# Shaping a nanobody against a PadR-family regulator

Our target is a Thermoplasmatales protein containing the N-terminal domain of the PadR transcription regulators.

Target sequence: MLKPLILRILQGKPMHGYEIMKEISMRTDGLWRPTAGSIYPALSSLDEEGYIERKEMNQGNRIRQVYMITDSGREAMKDVDILSSDWIEGLKKLSRLW

Starting nanobody: QVQLVESGGGLVQAGGSLRLSCAASGFTSDDIIAHWYRQAPGKEREWVAAIEYDSGETHYADSVKGRFTISRDNAKNTVYLQMNSLKPEDTAVYYCNVEEYDPDEGGFVYWGQGTQVTVSA

The two are predicted to dock like this:
Amino acid sequence: MLKPLILRILQGKPMHGYEIMKEISMRTDGLWRPTAGSIYPALSSLDEEGYIERKEMNQGNRIRQVYMITDSGREAMKDVDILSSDWIEGLKKLSRLW
Amino acid sequence: QVQLVESGGGLVQAGGSLRLSCAASGFTSDDIIAHWYRQAPGKEREWVAAIEYDSGETHYADSVKGRFTISRDNAKNTVYLQMNSLKPEDTAVYYCNVEEYDPDEGGFVYWGQGTQVTVSA
């Protein structure tokens, strides 16, 4: 449920975990605000499964860490991408199940 | 410069308590979420708890819920993890992690060096 949504967001661009939380809230018009308790375990699981990876990038004296979808993650999402043409409505349906 | 300094680890018997501290200063934004992670020998790093700076909301992994409490002292710029009813499986290096979001520059991540927690049977 949450894992396919994370992968779909990361197909658009790499993001760190807090950005993903904000993206979901914005795209569902605040109807679904996922918690750190759901997002970060899901990110850990996706990383262990090889569907995403962490990337560290230097920016001056600071480190950016983002999650990036892998080729395996893109492959896992092929059927989901075909089925979802209105993913905002899908997210709203997910928010009703919590 | 952002700095994360962890302390409070040590050896404790099962059923005991420890409080970890993460002194976290130098942020330029209030859009911050702090975490504790842990890594046991031979295992992958596991998310433990989070606190959002803006809202004060806290969240926990199922394995620690009801036993651990994350909190923040705004005046001291310190994040705490109160660990009660400790079990041998809680043995790990505990890491403080902070994510800072800046709308102009993006997201930044910071890690502490870790503090060892050892829980003996």
């Amino acid at each position: 449920m949450l894992k396919p949504l994370i992968l779909r967001i990361l197909q658009g661009k790499p993001m760190h975990g807090y950005e993903i939380m904000k993206e979901i809230s914005m795209r569902t018009d605040g109807l679904w605000r996922p918690t750190a308790g759901s997002i970060y375990p899901a990110l850990s699981s996706l990383d262990e499964e090889g569907y995403i990876e962490r990337k560290e990038m230097n920016q001056g004296n600071r480190i950016r860490q983002v999650y990036m979808i892998t080729d395996s993650g893109r492959e896992a999402m092929k059927d989901v991408d075909i089925l979802s043409s209105d993913w905002i409505e899908g997210l709203k349906k997910l928010s009703r199940l919590w | 410069q952002v700095q994360l300094v962890e302390s409070g680890g040590g050896l404790v018997q099962a059923g005991g308590s420890l409080r970890l501290s993460c002194a976290a200063s130098g942020f330029t934004s209030d859009d911050i979420i702090a975490h504790w992670y842990r890594q046991a020998p031979g295992k992958e790093r596991e998310w433990v708890a989070a606190i959002e700076y803006d809202s004060g909301e806290t969240h926990y992994a199922d394995s620690v819920k009801g036993r651990f409490t994350i909190s923040r002292d705004n005046a001291k710029n310190t994040v705490y993890l109160q660990m009660n009813s400790l079990k041998p499986e809680d043995t790990a290096v505990y890491y403080c992690n902070v994510e800072e979001y800046d709308p102009d520059e993006g997201g930044f991540v910071y890690w502490g060096q870790g503090t060892q927690v050892t829980v003996s049977a």

The site has two parts: a helical surface around target Y18, K22 and Y40, and a basic loop leading into a strand, from target R62 to Q65. The nanobody initially meets the first with residues including D31, I33, H35, W47 and E99, and the second with E105, F108, V109 and W111. Numbering runs sequentially along each chain, without an antibody scheme.

Every structure and outcome here is computed, and none has been tested experimentally.

## I33D/A34P/D104S/F108D

The predicted effect of I33D/A34P/D104S/F108D on binding is strongly unfavorable. Beforehand, I33 in CDR1 rests on target Y18, and F108 in CDR3 on target Q59, R62 and R64. Afterwards, no reliable pose emerges. Proline may distort the backbone at 34, but we cannot separate the four substitutions.

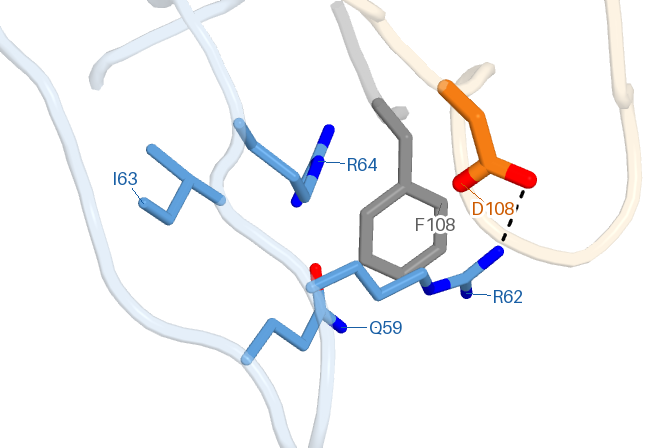
F108D beside target Q59, R62 and R64, with the old side chain gray, the new one orange and target residues blue. Each close-up shows one of several predicted models, with close polar atoms joined by dashes; the description keeps to bonds found in a majority of the models.

## D31E/I33Y/A50V/E99R

D31E/I33Y/A50V/E99R is expected to make a far poorer binder than the start, with no dependable placement. In CDR3, E99 normally hydrogen-bonds to target Y40 and the backbone of target Y18. Arginine is longer and cannot accept hydrogen bonds as a carboxylate does, which plausibly contributes.

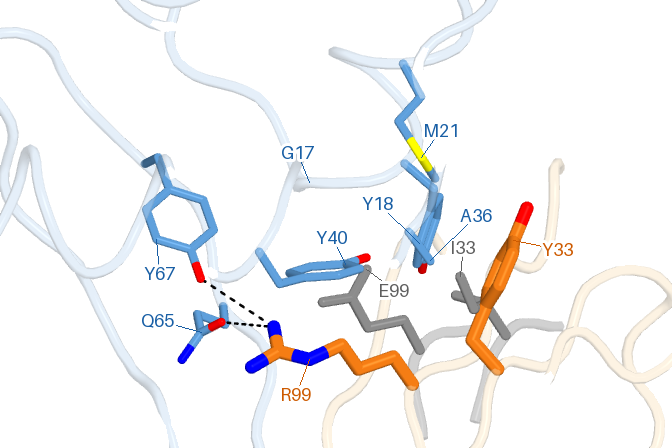
E99R and I33Y near target Y18, A36 and Y40.

## I33G/F108D/V109T

Predicted binding with I33G/F108D/V109T improves. D108 trades broad aromatic packing for a salt bridge with target R62, a natural match for this basic loop. Where V109 lay against target I63 and Q65, T109 hydrogen-bonds to the latter's backbone. These polar gains may outweigh G33's loss of most packing on target Y18. We carry all three forward.

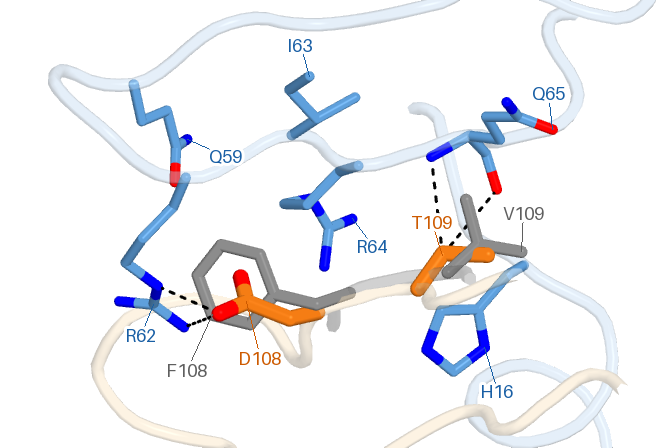
F108D and V109T along target R62, I63, R64 and Q65.

## G33E/E52I/G106V/T109S

For G33E/E52I/G106V/T109S, the computed effect is very unfavorable, and the complex becomes uncertain. In the best design so far, E52 in CDR2 touches target Y18, and the G106 backbone bonds to target R62. Branched valine may restrict a turn that glycine makes easily.

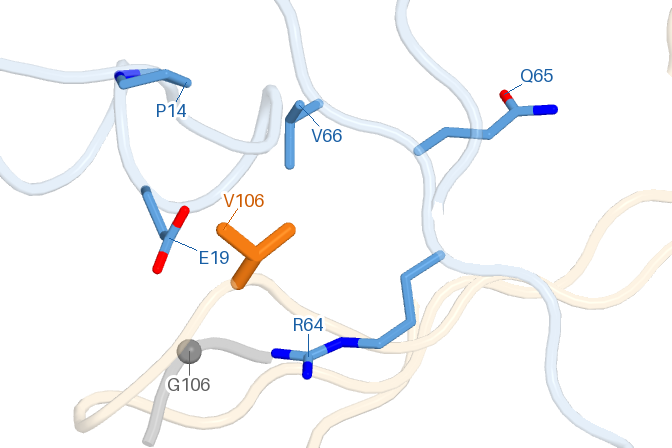
G106V with target E19, R64 and Q65.

## I32Y/Y101W/D108K

I32Y/Y101W/D108K is expected to bind far worse, and finds no convincing pose. Lysine puts a positive charge where D108 paired with target R62, suggesting repulsion. Tryptophan may also crowd the spot Y101 occupies against target Y18, E19 and K22.

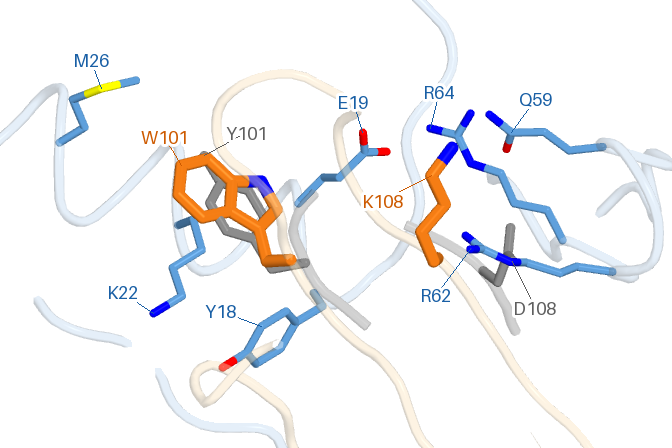
Y101W and D108K with target Y18, E19, K22 and R62.

## D31N/H35Y/D108F

Modelled binding with D31N/H35Y/D108F worsens sharply, leaving no trustworthy structure. We remove the charges facing target K22 and R62, and enlarge the residue that hydrogen-bonds to target Y40. The starting design accommodates F108, so that reversal alone seems an incomplete explanation.

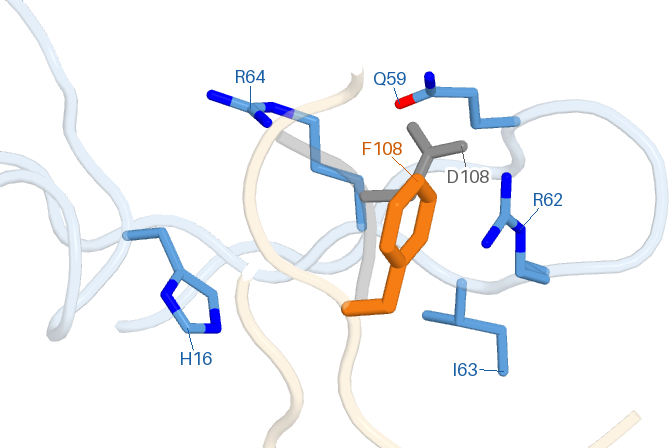
D108F beside target Q59, R62 and R64.

## I32A/E57W/G106Y

The prediction for I32A/E57W/G106Y is heavily unfavorable, without a settled pose. I32 only grazes target Y18 and E57 has no steady partner, so their contacts explain little. Losing glycine at 106 may again disturb the backbone bond to target R62.

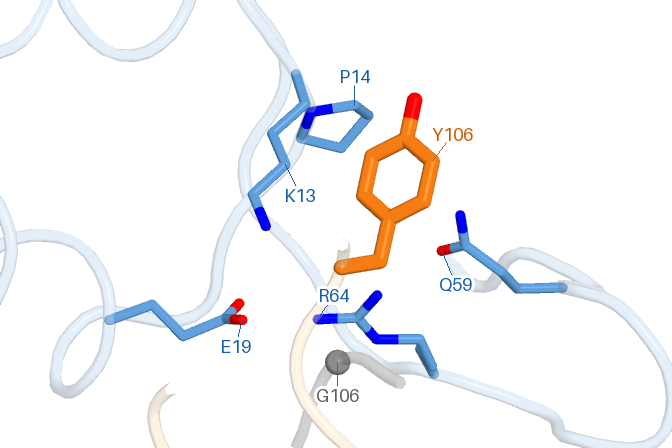
G106Y near target K13, P14, E19 and R64.

## S29F/G33I/E100L

S29F/G33I/E100L is predicted to bind better than the best design so far. Isoleucine restores hydrophobic packing on target Y18. L100 keeps the bond to target H16, which uses the binder's backbone and needs no glutamate. Position 29 makes no steady contact before or after. The restored packing is a tempting explanation, though it is not isolated. All three substitutions stay.

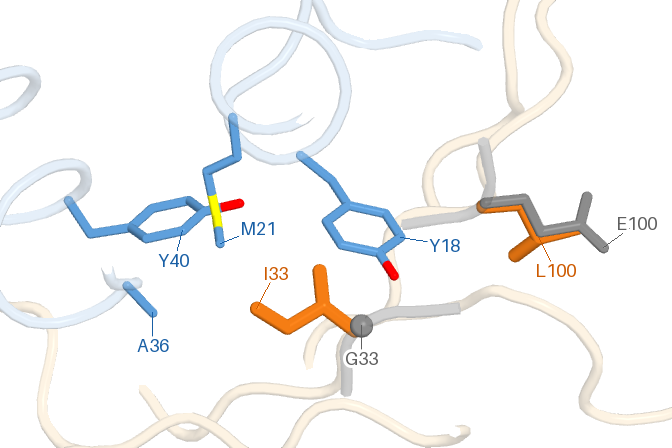
E100L and G33I, with target Y18, M21, A36 and Y40.

## I33L/H35D/Y101N/D108M

Computed binding with I33L/H35D/Y101N/D108M falls steeply, and the nanobody cannot be placed reliably. Methionine cannot form the salt bridge to target R62, and asparagine lacks the ring that Y101 lays against target Y18, E19 and K22. Either loss could matter.

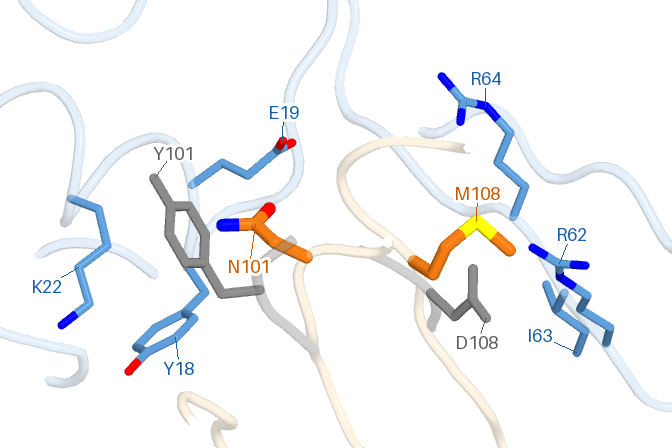
D108M and Y101N with target Y18, E19, K22 and R62.

## I33V/H59Y/E99N/G106H

The expected effect of I33V/H59Y/E99N/G106H is strongly unfavorable, with no clear pose. H59 in CDR2 sits against target T35, A36 and G37, where tyrosine may be too large. The hydrogen bonds from E99 and G106 are also at risk, so the cause stays open.

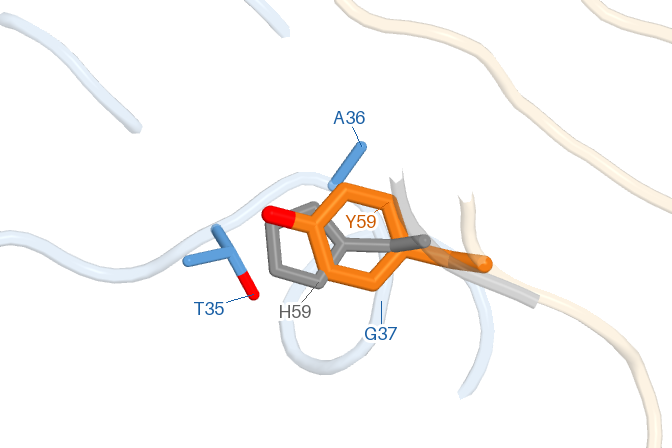
H59Y beside target T35, A36 and G37.

## I32D/H35N/S55N/D108E

I32D/H35N/S55N/D108E gives a better predicted binder. E108 keeps the salt bridge to target R62 with a longer reach. N35 still packs against target Y40 but loses histidine's hydrogen bond, while D32 and N55 merely brush target Y18 and R33, respectively.

Elsewhere, I33 gains contact with target Y40 and E99 bonds to the backbone of target G17, while E52 leaves target Y18 and E105 loses its salt bridge. Perhaps the smaller N35 lets its neighbors settle closer. We keep all four.

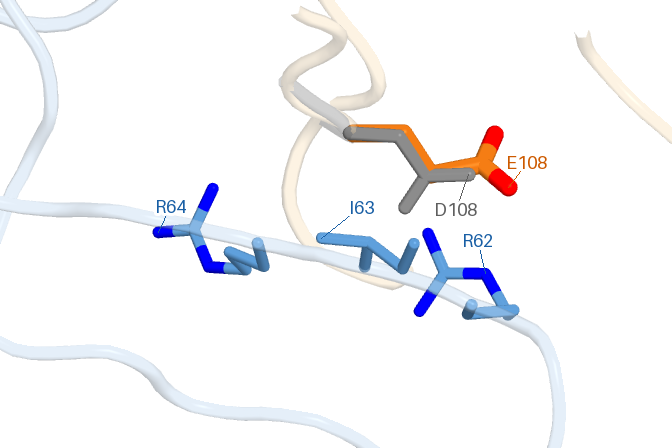
D108E beside target R62, I63 and R64.

## D31I/G107D/E108G

Predicted binding with D31I/G107D/E108G worsens greatly. I31 loses the hydrogen bond to target Y18 and the salt bridge to target K22, and G108 gives up the bridge to target R62. D107 also brings its negative charge close to target E19. Two lost attractions and a new repulsion probably outweigh the contacts gained elsewhere.

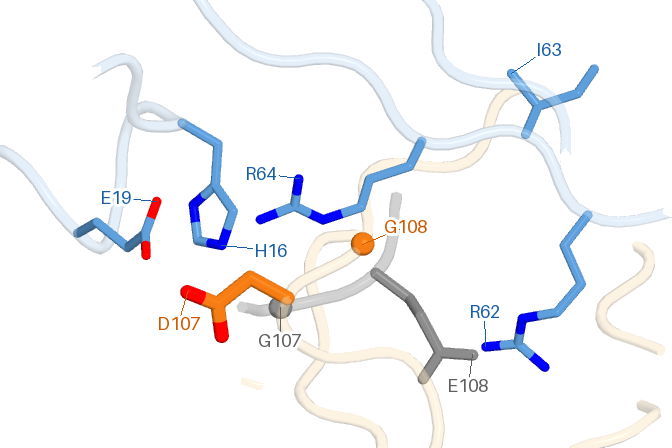
G107D and E108G with target H16, E19, R62 and R64.

## E99K/L100R/G107F

The modelled effect of E99K/L100R/G107F is severely unfavorable, and no credible complex forms. Lysine cannot replace E99 as an acceptor for the backbone of target G17 and Y18. Phenylalanine may also be too bulky where the G107 backbone bonds to target E19 and R64.

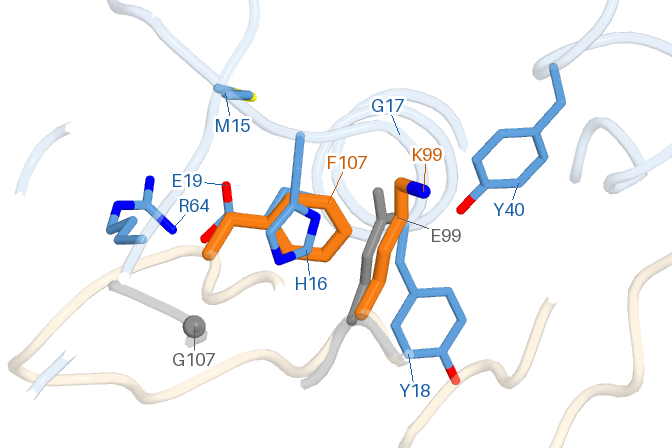
G107F and E99K, laid onto the earlier design's pose, near target G17, Y18, E19 and R64.

## D31I/D32V/E99I/L100Y

D31I/D32V/E99I/L100Y is predicted to be a much poorer binder. V32 now packs against target Y18, and I99 against target H16, Y18 and Y40. However, the hydrogen bonds from binder positions 31, 99 and 100 disappear, along with the salt bridge to target K22. Hydrophobic contact apparently cannot replace this polar network.

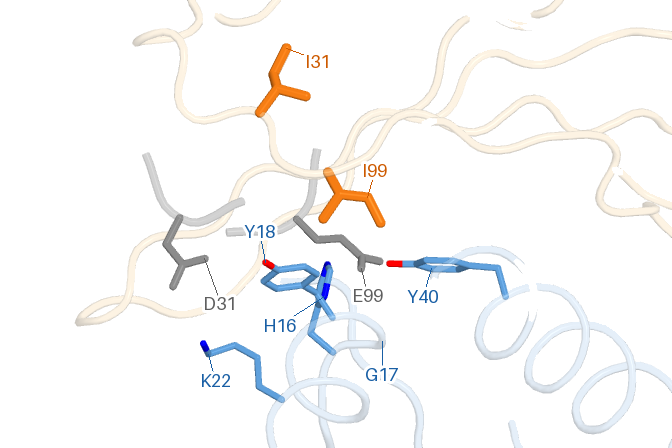
E99I and D31I with target H16, Y18, K22 and Y40.

## D32F/I33T/N55Q/E105D

Expected binding with D32F/I33T/N55Q/E105D drops a long way. T33 only skims target Y18 and Y40, F32 and Q55 find no steady partner, and D105 loses the backbone bond to target R62. Smaller, polar threonine may fill the space by the two tyrosines poorly.

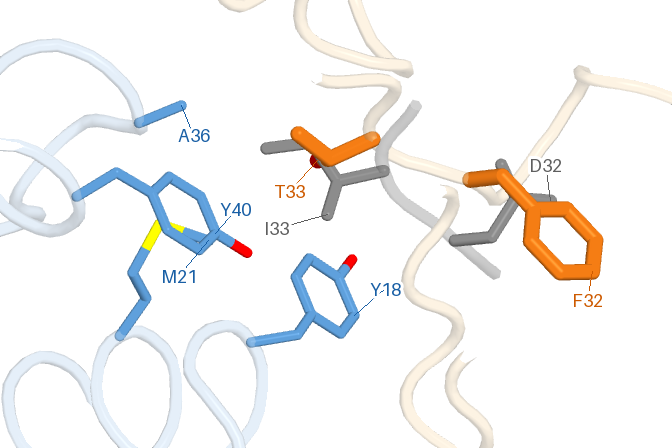
I33T and D32F with target Y18, M21, A36 and Y40.

## H59M/D102Q/T109L

The computed effect of H59M/D102Q/T109L is strongly unfavorable, leaving the pose unresolved. T109 runs alongside target I63 to Q65, hydrogen-bonding to their backbone. Leucine adds bulk and removes the hydroxyl, which could upset that pairing, while methionine may fit target T35 to G37 less well than H59.

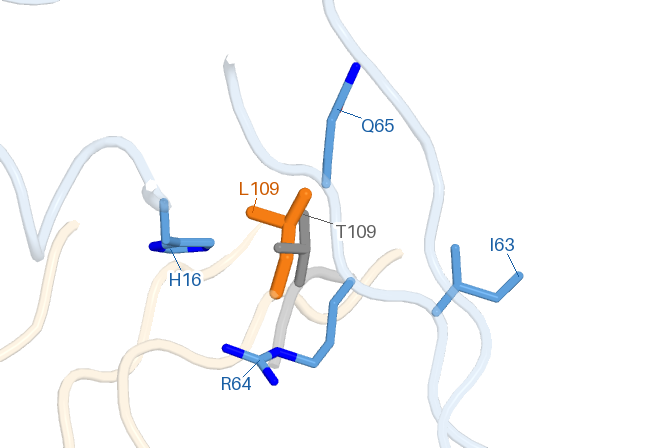
T109L beside target I63, R64 and Q65.

## D31Y/N35H/L100E/G107A

D31Y/N35H/L100E/G107A is predicted to bind far more weakly, with no secure placement. Earlier designs accommodate H35 and E100, so suspicion falls on the lost charge facing target K22 and the methyl group added at 107, near target E19 and R64.

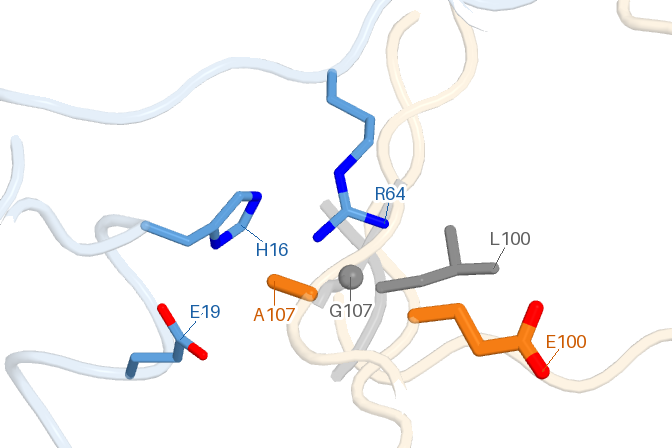
G107A and L100E with target H16, E19 and R64.

## D31H/I33M/E108F/T109V

Modelled binding with D31H/I33M/E108F/T109V worsens drastically, and no firm pose results. The acids paired with target K22 and R62 both go, as does the T109 hydroxyl. Because F108 and V109 occur in the starting design, the CDR1 changes or the combination probably contribute.

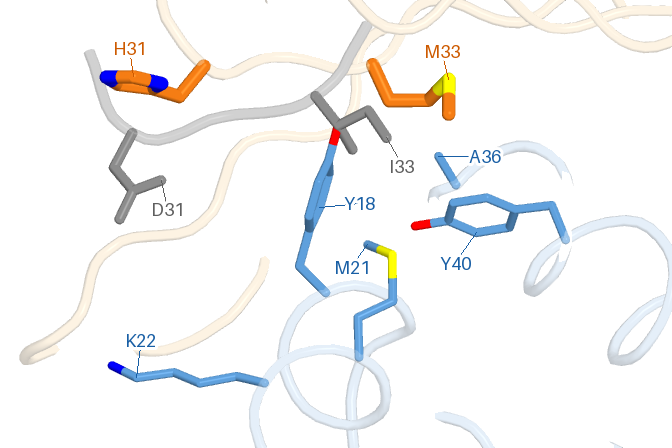
I33M and D31H near target Y18, K22 and Y40.

## What this target wants

The best design overall comes from the I32D/H35N/S55N/D108E variant and differs from the start by S29F/I32D/H35N/S55N/E100L/F108E/V109T. It is predicted to bind far better than the start, with a confidently modelled interface.

Final sequence: QVQLVESGGGLVQAGGSLRLSCAASGFTFDDDIANWYRQAPGKEREWVAAIEYDNGETHYADSVKGRFTISRDNAKNTVYLQMNSLKPEDTAVYYCNVELYDPDEGGETYWGQGTQVTVSA

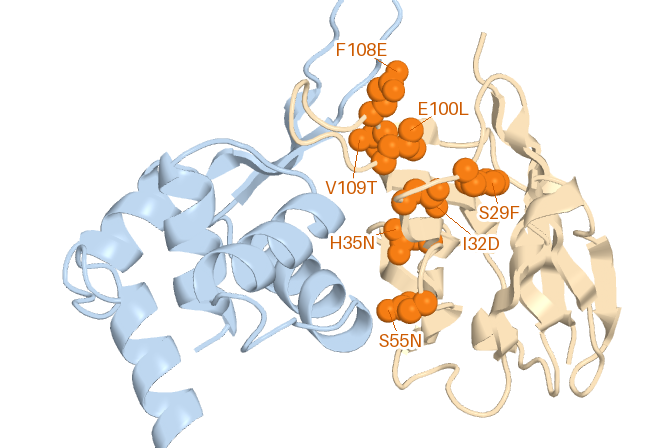
The final complex, with the target pale blue, the binder pale orange and side chains that differ from the start as orange spheres.

The predictions favor a packed center supported by polar bonds. On the helical surface, that means isoleucine at binder position 33 against target Y18 and Y40, a modest polar side chain at 35, and aromatic rings at 47, 59 and 101. Glutamate at 99 anchors the backbone of target G17 and Y18.

Around that center, they favor acids facing the target's bases: D31 for K22, E52 for R33, and aspartate or glutamate at 108 for R62. CDR3 fares best with glycines at 106 and 107 and threonine at 109, all making backbone hydrogen bonds, while W111 bonds to target Q65.

The predictions argue against removing the acids at 31, 99 and 108, enlarging those glycines, or placing negative charge beside target E19. Since every variant changes several residues, these preferences are inferences from combinations.